# Fitting a nanobody to a bacterial VOC domain

The target is a bacterial VOC domain-containing protein, and the binder is a 113-residue nanobody. Every structure here is modelled, and whether a mutation helps or hurts binding is a computed prediction that no experiment has checked.

Target sequence: MQIGHIELFVTDTAQARQFYEDVLGLEVTAVQGNGQFIWLKLADTEILLRPGLESPFISAYDQATAGLVLYTDNIDQTARTLARRGLKFQVNDGDDDCLTFTDPDGHWFQLVNPEDH

Starting nanobody: QVQLVESGGGLVQPGRSLRLSCAASGYPVSKRRMAWYRQAPGKQRELVASIRKSGTIKYADSVKGRFTISRDNGKNTVYLQMNSLKPEDTAVYYCNVGSYRYWGQGTQVTVSS

Predicted complex (target, then binder):
Amino acid sequence: MQIGHIELFVTDTAQARQFYEDVLGLEVTAVQGNGQFIWLKLADTEILLRPGLESPFISAYDQATAGLVLYTDNIDQTARTLARRGLKFQVNDGDDDCLTFTDPDGHWFQLVNPEDH
Amino acid sequence: QVQLVESGGGLVQPGRSLRLSCAASGYPVSKRRMAWYRQAPGKQRELVASIRKSGTIKYADSVKGRFTISRDNGKNTVYLQMNSLKPEDTAVYYCNVGSYRYWGQGTQVTVSS
């Protein structure tokens, strides 16, 4: 058994596409359903953005029901690049070594160096 | 399966010392970021100390000069030496491995007369 792809349910697929493509820099590989279903590639992983309902606000990564961990070998450079593109990181527990953020719909991510994880 | 077991908490008088231990199994403490956090009743959790794989150490300002984080790779254990304890240090102390990846269940430290 293995993960085939990840599906993220979003309230506005066009807004979500702007975040994943323009801020996170993911490649769009296919668009279906009159623009409602957008396939993205992140390395060897496929992500589908699809219509969904608004979720309750969760204010911190470790309170979320799901979190995605993104690996980078150069966390400082990656964080600067993403911040320059408009990404707002959330510092948790007064710990600036723990970089977390959400997409527009409140899906939580953590950015880490795999050597520290 | 990764397990983290904290120990060494207890009730002590102000000015005394405690040494917390976090014994890890299934996970090498030398190969990940290790950290101690604390949470007092009704307060937000806060970072106390961390040590990266590289050996870089950070402390919260409130504990600098009093607390020391260390690790013993041979025992696969991370320590928090807490000197000159104050009532404000009263909290549950949690060991964390891998930047929020694995958590211990916590050990209570109470500093009071």

Numbering runs sequentially along each chain, rather than following an antibody scheme. The target's site includes an aspartate-rich loop from D93 to C98, nearby Y61 and D62, strand residues such as Q110, and the end of the chain from P114 to H117. The nanobody meets it with its three CDR loops and part of its framework. Each round mutates the best design so far and is judged against it.

## CDR2 and CDR3 at the acidic loop

Round 1. Binder K58 forms salt bridges with target D96 and D97, while binder S99 hydrogen bonds through its backbone to target Q110. Is K58Y+S99Q positive, negative or null for affinity?

Result: Negative, by prediction. The variant cannot be placed reliably on the target. Losing a positive charge beside the aspartates is a plausible cause, though the larger glutamine could also matter.

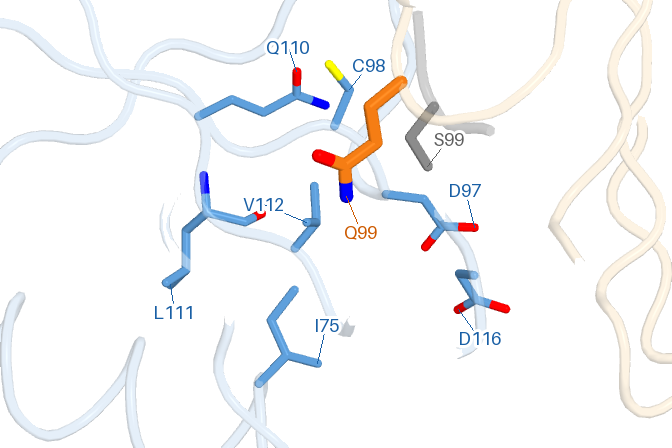
S99Q laid onto the earlier pose near target C98 and Q110, with the old side chain gray, the new one orange and target residues blue. These views use one predicted model apiece and draw its polar contacts as dashes; some don't hold up in repeat predictions, and the text doesn't count them.

Round 2. Binder Y100 lies against target N92 and C98 and hydrogen bonds to D93. What does K58D+Y100I, which also replaces the salt-bridging lysine, do to affinity?

Result: It is predicted to lower it, and no dependable pose emerges. An aspartate at 58 would probably repel the acidic loop, but its effect cannot be separated from the isoleucine's.

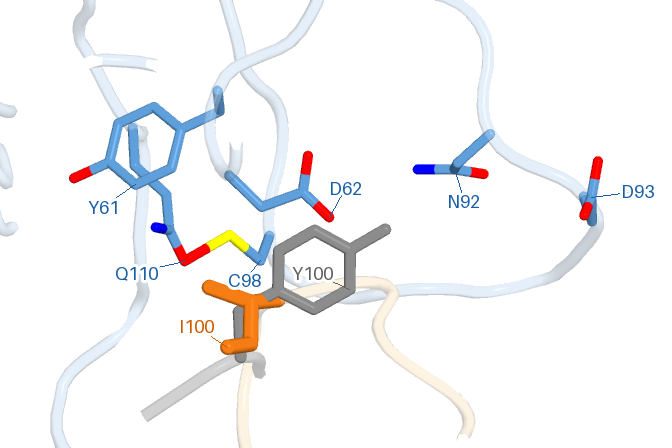
Y100I near target N92, D93 and C98.

Round 3. Binder S50 only grazes target D97, while binder R52 makes salt bridges with D97 and D116. Good or bad for binding: S50M+R52G?

Result: Bad, in the model, which leaves the placement uncertain. Glycine removes a charged link to the target, and methionine presumably cannot make up for it.

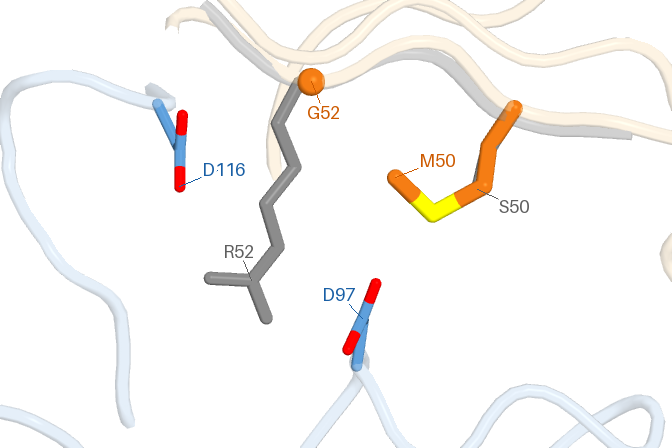
S50M+R52G laid onto the earlier pose beside target D97 and D116.

Round 4. The same serine and arginine, next to target D97 and D116, change again. Does S50Y+R52K bind more tightly than the starting design?

Result: Yes, it is predicted to bind more tightly, and both mutations carry forward. Binder Y50 rests against target D97, and K52 keeps the salt bridges while leaning on D116. Added surface with no loss of charge may explain the gain, although some contacts with the target's tail disappear.

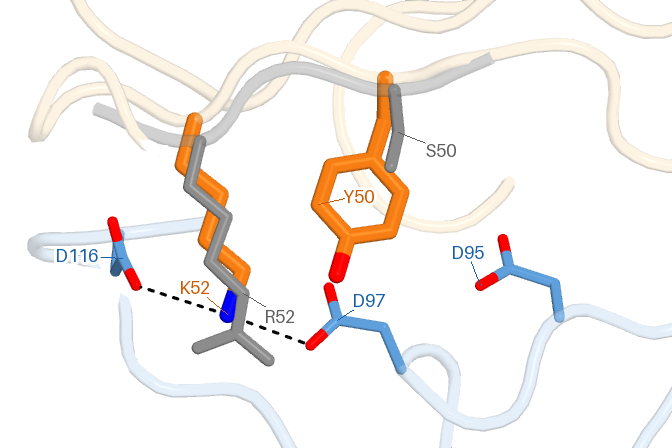
S50Y+R52K with target D95, D97 and D116.

Round 5. Binder K52 now pairs with target D97 and D116, and binder G98 just brushes target H117. How does K52R+G98L rate for affinity?

Result: Negative, most likely, in the model. Arginine reproduces the lysine's contacts, leucine gains little, and binder S99 loses its bond to target Q110. The added bulk at 98 may nudge CDR3 out of position.

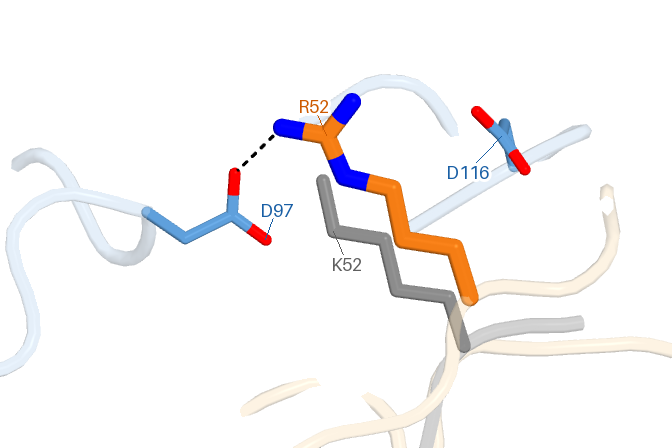
K52R between target D97 and D116.

## CDR1, CDR3 and the target's tail

Round 6. Binder P28 has no lasting contact with the target, whereas R32 hydrogen bonds to the backbone of target P114 and H117 and lies against H117. What does P28T+R32P do to affinity?

Result: It raises predicted affinity, and both mutations stay. T28 remains out of contact, P32 only skims target E115 and D116, and CDR2 loses salt bridges to that pair. However, binder Y27 and V29 now reach target H117, and R33 gains a backbone bond to D116. Moving the proline may reshape CDR1 to suit the tail.

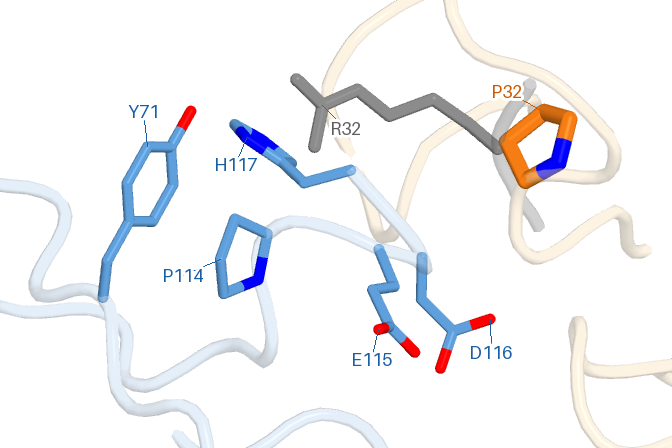
R32P beside target P114, E115, D116 and H117.

Round 7. Binder Y100 touches target N92, D93 and C98, and binder R101 lies against target H117 and bonds to its backbone. Is Y100K+R101L good or bad for binding?

Result: Bad, the prediction says. K100 gains a salt bridge to target D93, but L101 hardly reaches H117, and binder Y27 and V29 let go of it too. The looser grip on the tail seems to outweigh the new charge pair.

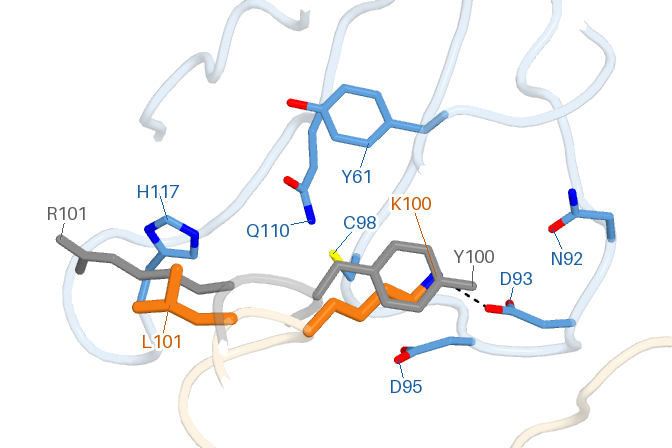
Y100K+R101L with target D93, C98 and H117.

Round 8. At this stage binder K58 pairs with target D96, and the backbone of binder G98 bonds to target H117. Does K58R+G98L bind more tightly than the best design so far?

Result: No, predicted binding is far weaker, with no trustworthy pose. Since arginine preserves the charge, suspicion falls on leucine crowding the tail, though neither mutation is tested alone.

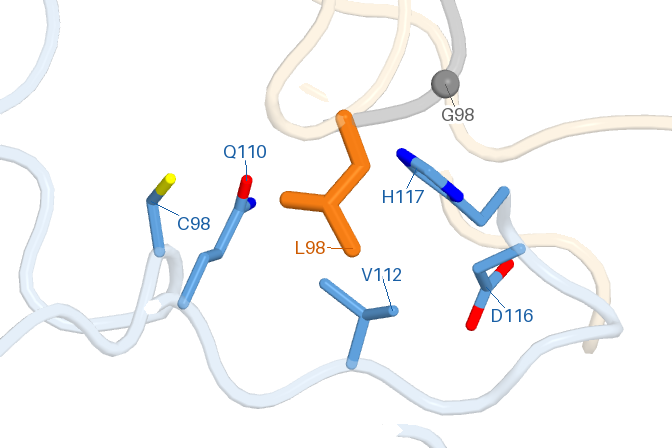
G98L laid onto the earlier pose near target Q110, D116 and H117.

Round 9. Binder V29 and R101 both sit against target H117, with R101 also bonding to its backbone. Positive, negative or null for affinity: V29I+R101V?

Result: Negative, as computed. Neither new side chain holds a steady contact, and binder Y27 and R33 lose hydrogen bonds to the tail. CDR2 picks up contacts with target D116, apparently too little to compensate.

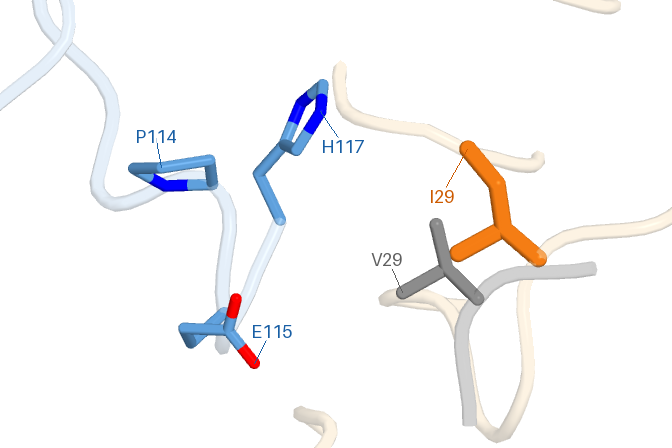
V29I near target P114, E115 and H117.

## The surface from C98 to D116

Round 10. Binder K53 rests on target E115 and makes a backbone bond to D116, while binder Y100 still meets target N92, D93 and C98. What happens to affinity with K53H+Y100L?

Result: It is predicted to rise, and this becomes the best design so far. H53 keeps the lysine's contacts and adds a hydrogen bond to target E115. L100 retains only target C98, a suitably nonpolar partner. Either the new bond or a better-fitting side chain at 100 could be responsible.

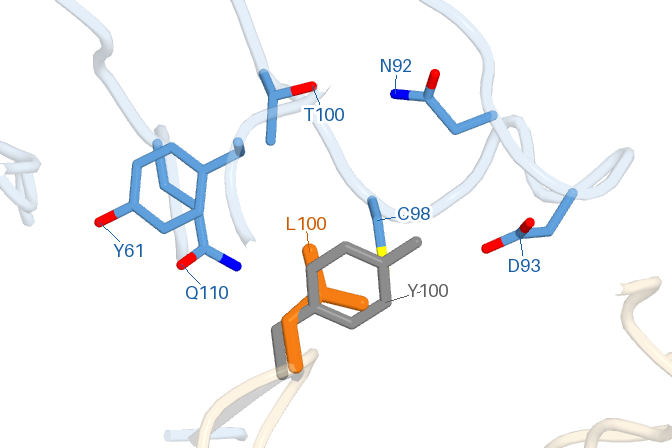
Y100L with target N92, D93 and C98.

Round 11. Binder R33 forms salt bridges with target D95 and D97 and backbone bonds with D116, and binder L100 sits against target C98. Good or bad for binding: R33W+L100N?

Result: Very bad, by prediction, and the pose becomes unreliable. Tryptophan puts a bulky neutral ring where a positive charge met the aspartates, and polar asparagine probably suits the cysteine less well.

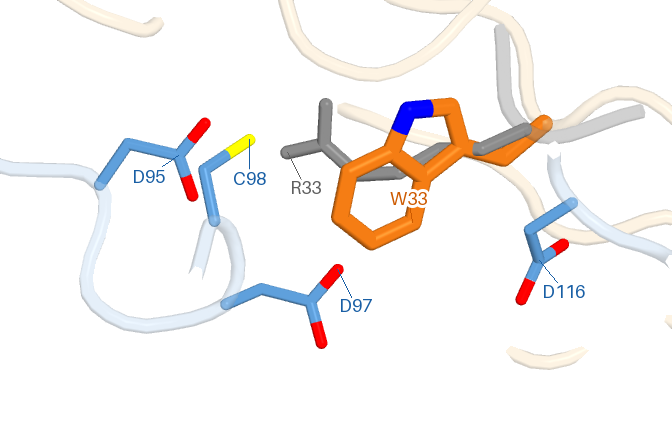
R33W laid onto the earlier pose near target D95, D97 and D116.

Round 12. Binder V29 touches target E115 and H117, and binder L100 touches target C98. Is V29R+L100K a tighter binder than the best design so far?

Result: No, modelled binding is weaker. R29 bonds to the backbone of target P114 but leaves H117. K100 again pairs with target D93, while binder Y37 and R45 stop nestling against that residue. The lysine may be disturbing a partner the framework already serves.

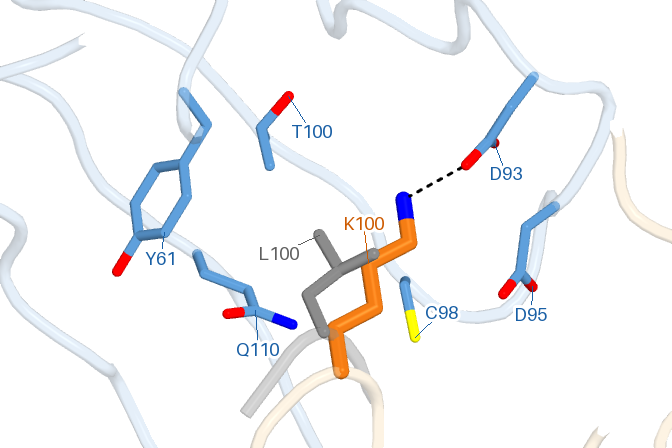
L100K with target D93, D95 and C98.

Round 13. Binder S30 makes only glancing contact with target E115, and the backbone of binder S99 bonds to target Q110. How does S30H+S99D rate for affinity?

Result: Strongly negative in the prediction, with no settled pose. Aspartate brings negative charge to an already acidic site, a likely liability, though the histidine may contribute.

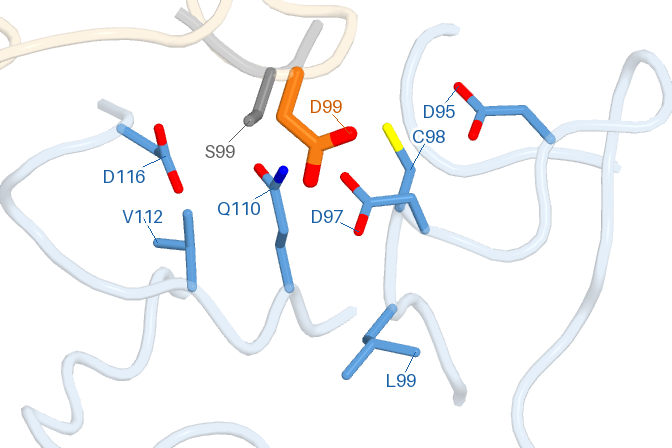
S99D laid onto the earlier pose near target D97, Q110 and D116.

Round 14. Binder Y50 lies against target D97, and binder S99 holds target Q110 through its backbone. What does Y50W+S99A do to affinity?

Result: It lowers predicted affinity sharply. Both positions keep their contacts, but binder R33 loses some of its hold on target D116, and K52 fits less closely against D97. The larger ring might displace these neighbours, but the contacts do not explain so large a drop.

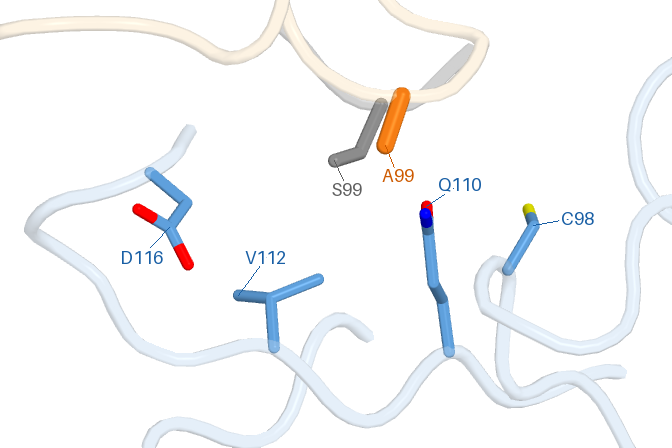
S99A near target C98, Q110 and V112.

Round 15. Binder K52 touches target D116 and pairs with D97, while binder L100 contacts target C98. Is K52R+L100Y, which restores both starting residues, good or bad for binding?

Result: Bad, according to the model. R52 pairs with target D76 and D97 but leaves D116, and binder R33 loses a backbone bond there. Y100 regains target N92 and D93, so more contacts at one position need not make a better design.

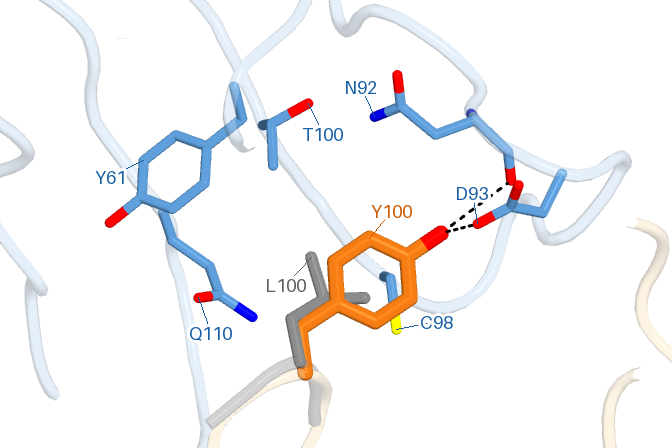
L100Y with target N92, D93 and C98.

Round 16. Binder R33 links target D95 and D97 to D116, and binder L100 rests on target C98. Does R33K+L100I bind more tightly than the best design so far?

Result: No, it is expected to bind much more weakly. K33 keeps the salt bridges but loses target D116, and I100 has no stable contact. Matching charge and greasiness is apparently insufficient when the shapes differ.

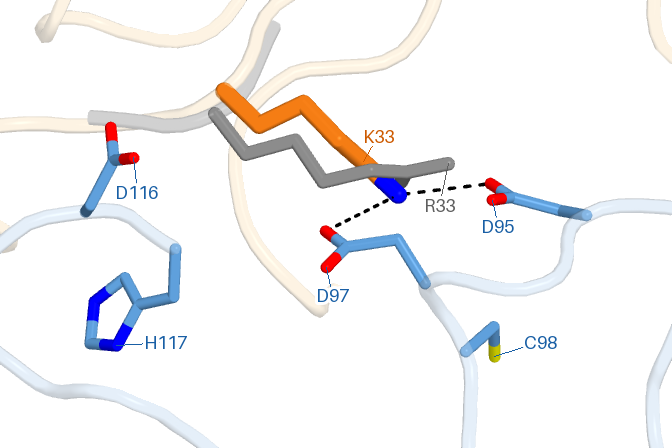
R33K with target D95, D97 and D116.

## Along the CDR3 loop

Round 17. Binder G98 lightly brushes target D116 and H117, while binder R101 lies against H117 and bonds to its backbone. Is G98Y+R101L positive, negative or null for affinity?

Result: Strongly negative, as modelled, and the variant finds no convincing pose. Tyrosine may crowd the tail just as the arginine's hydrogen bond to it is removed.

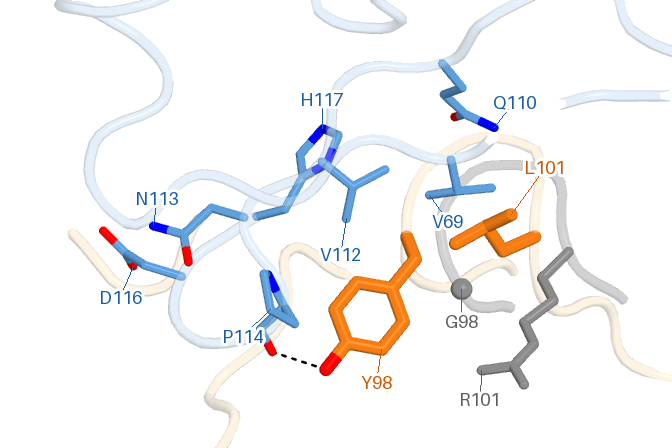
G98Y+R101L near target V112, D116 and H117.

Round 18. Binder G98 sits at the edge of target D116 and H117, and binder L100 meets target C98. What does G98D+L100V do to affinity?

Result: It greatly lowers it in the prediction. Binder D98 bonds to target H117, and V100 touches target Y61 and C98. Yet binder R33 shifts its backbone bonding from D116 to H117, and Y27 loses H117. The tail appears to slip into a poorer arrangement.

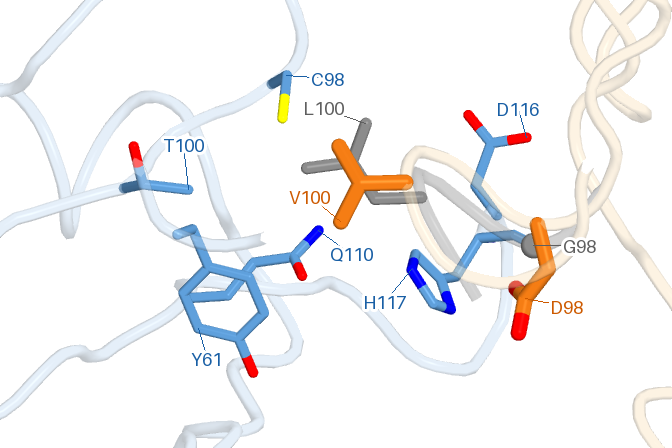
G98D+L100V with target Y61, C98, D116 and H117.

Round 19. Binder S99 makes its backbone bond to target Q110, beside binder L100 on target C98. Good or bad for binding: S99P+L100G?

Result: Very bad, as computed. P99 touches target C98 and H117 but loses Q110, perhaps because proline has no backbone NH and constrains the loop. G100 makes no lasting contact.

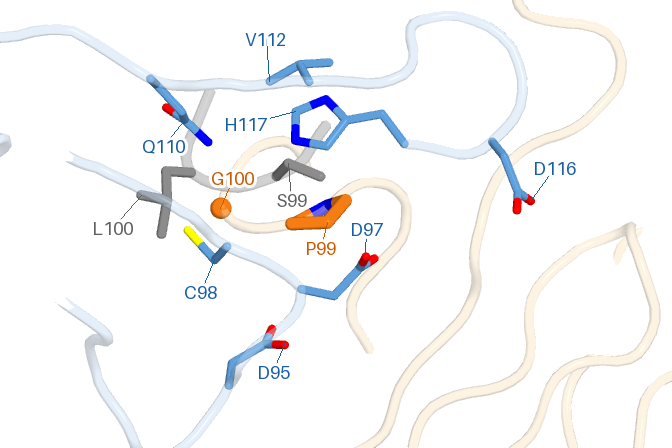
S99P+L100G with target C98, Q110 and H117.

## What this target wants

The best design overall comes from round 10 and carries P28T+R32P+S50Y+R52K+K53H+Y100L. Its modelled interface is confident, and it is predicted to bind far better than the start.

Final nanobody: QVQLVESGGGLVQPGRSLRLSCAASGYTVSKPRMAWYRQAPGKQRELVAYIKHSGTIKYADSVKGRFTISRDNGKNTVYLQMNSLKPEDTAVYYCNVGSLRYWGQGTQVTVSS

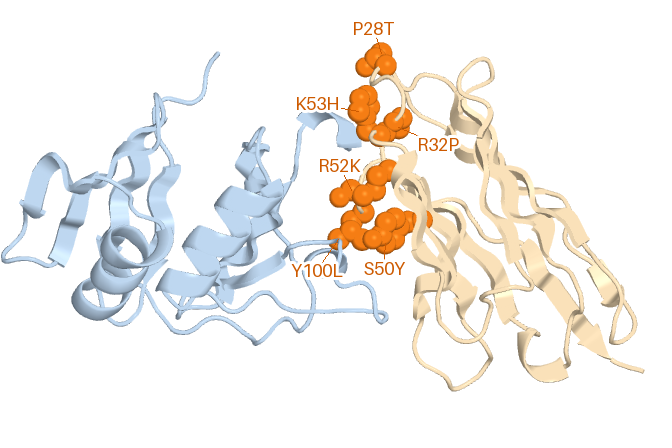
The final complex, with the target pale blue, the binder pale orange and side chains that differ from the start as orange spheres.

Because mutations come in pairs, preferences at single positions are inferences. At the acidic loop, the predictions favor well-placed positive charge: binder R33 against target D95 and D97, and K52 against D97, with Y50 alongside. The unchanged framework residues Y37, R45 and L47 hold target D93 and D95, and R45 also pairs with D62.

At the target's tail, the predictions favor hydrogen bonds and a close fit. Binder Y27, V29 and R101 gather around H117, the backbone of R33 holds D116, and H53 bonds to E115, in a CDR1 and CDR2 arrangement that includes proline at 32. In CDR3, they favor glycine at 98, serine at 99 with its backbone bond to target Q110, and leucine at 100 against target C98.

The models argue against adding aspartates, giving position 98 a side chain, or replacing R33, K58 or R101. Lysine at 100 and tryptophan at 50 also appear only in variants predicted to be weaker. Above all, the predictions favor preserving the hold on target D116 and H117, since new contacts elsewhere repeatedly fail to make up for loosening it.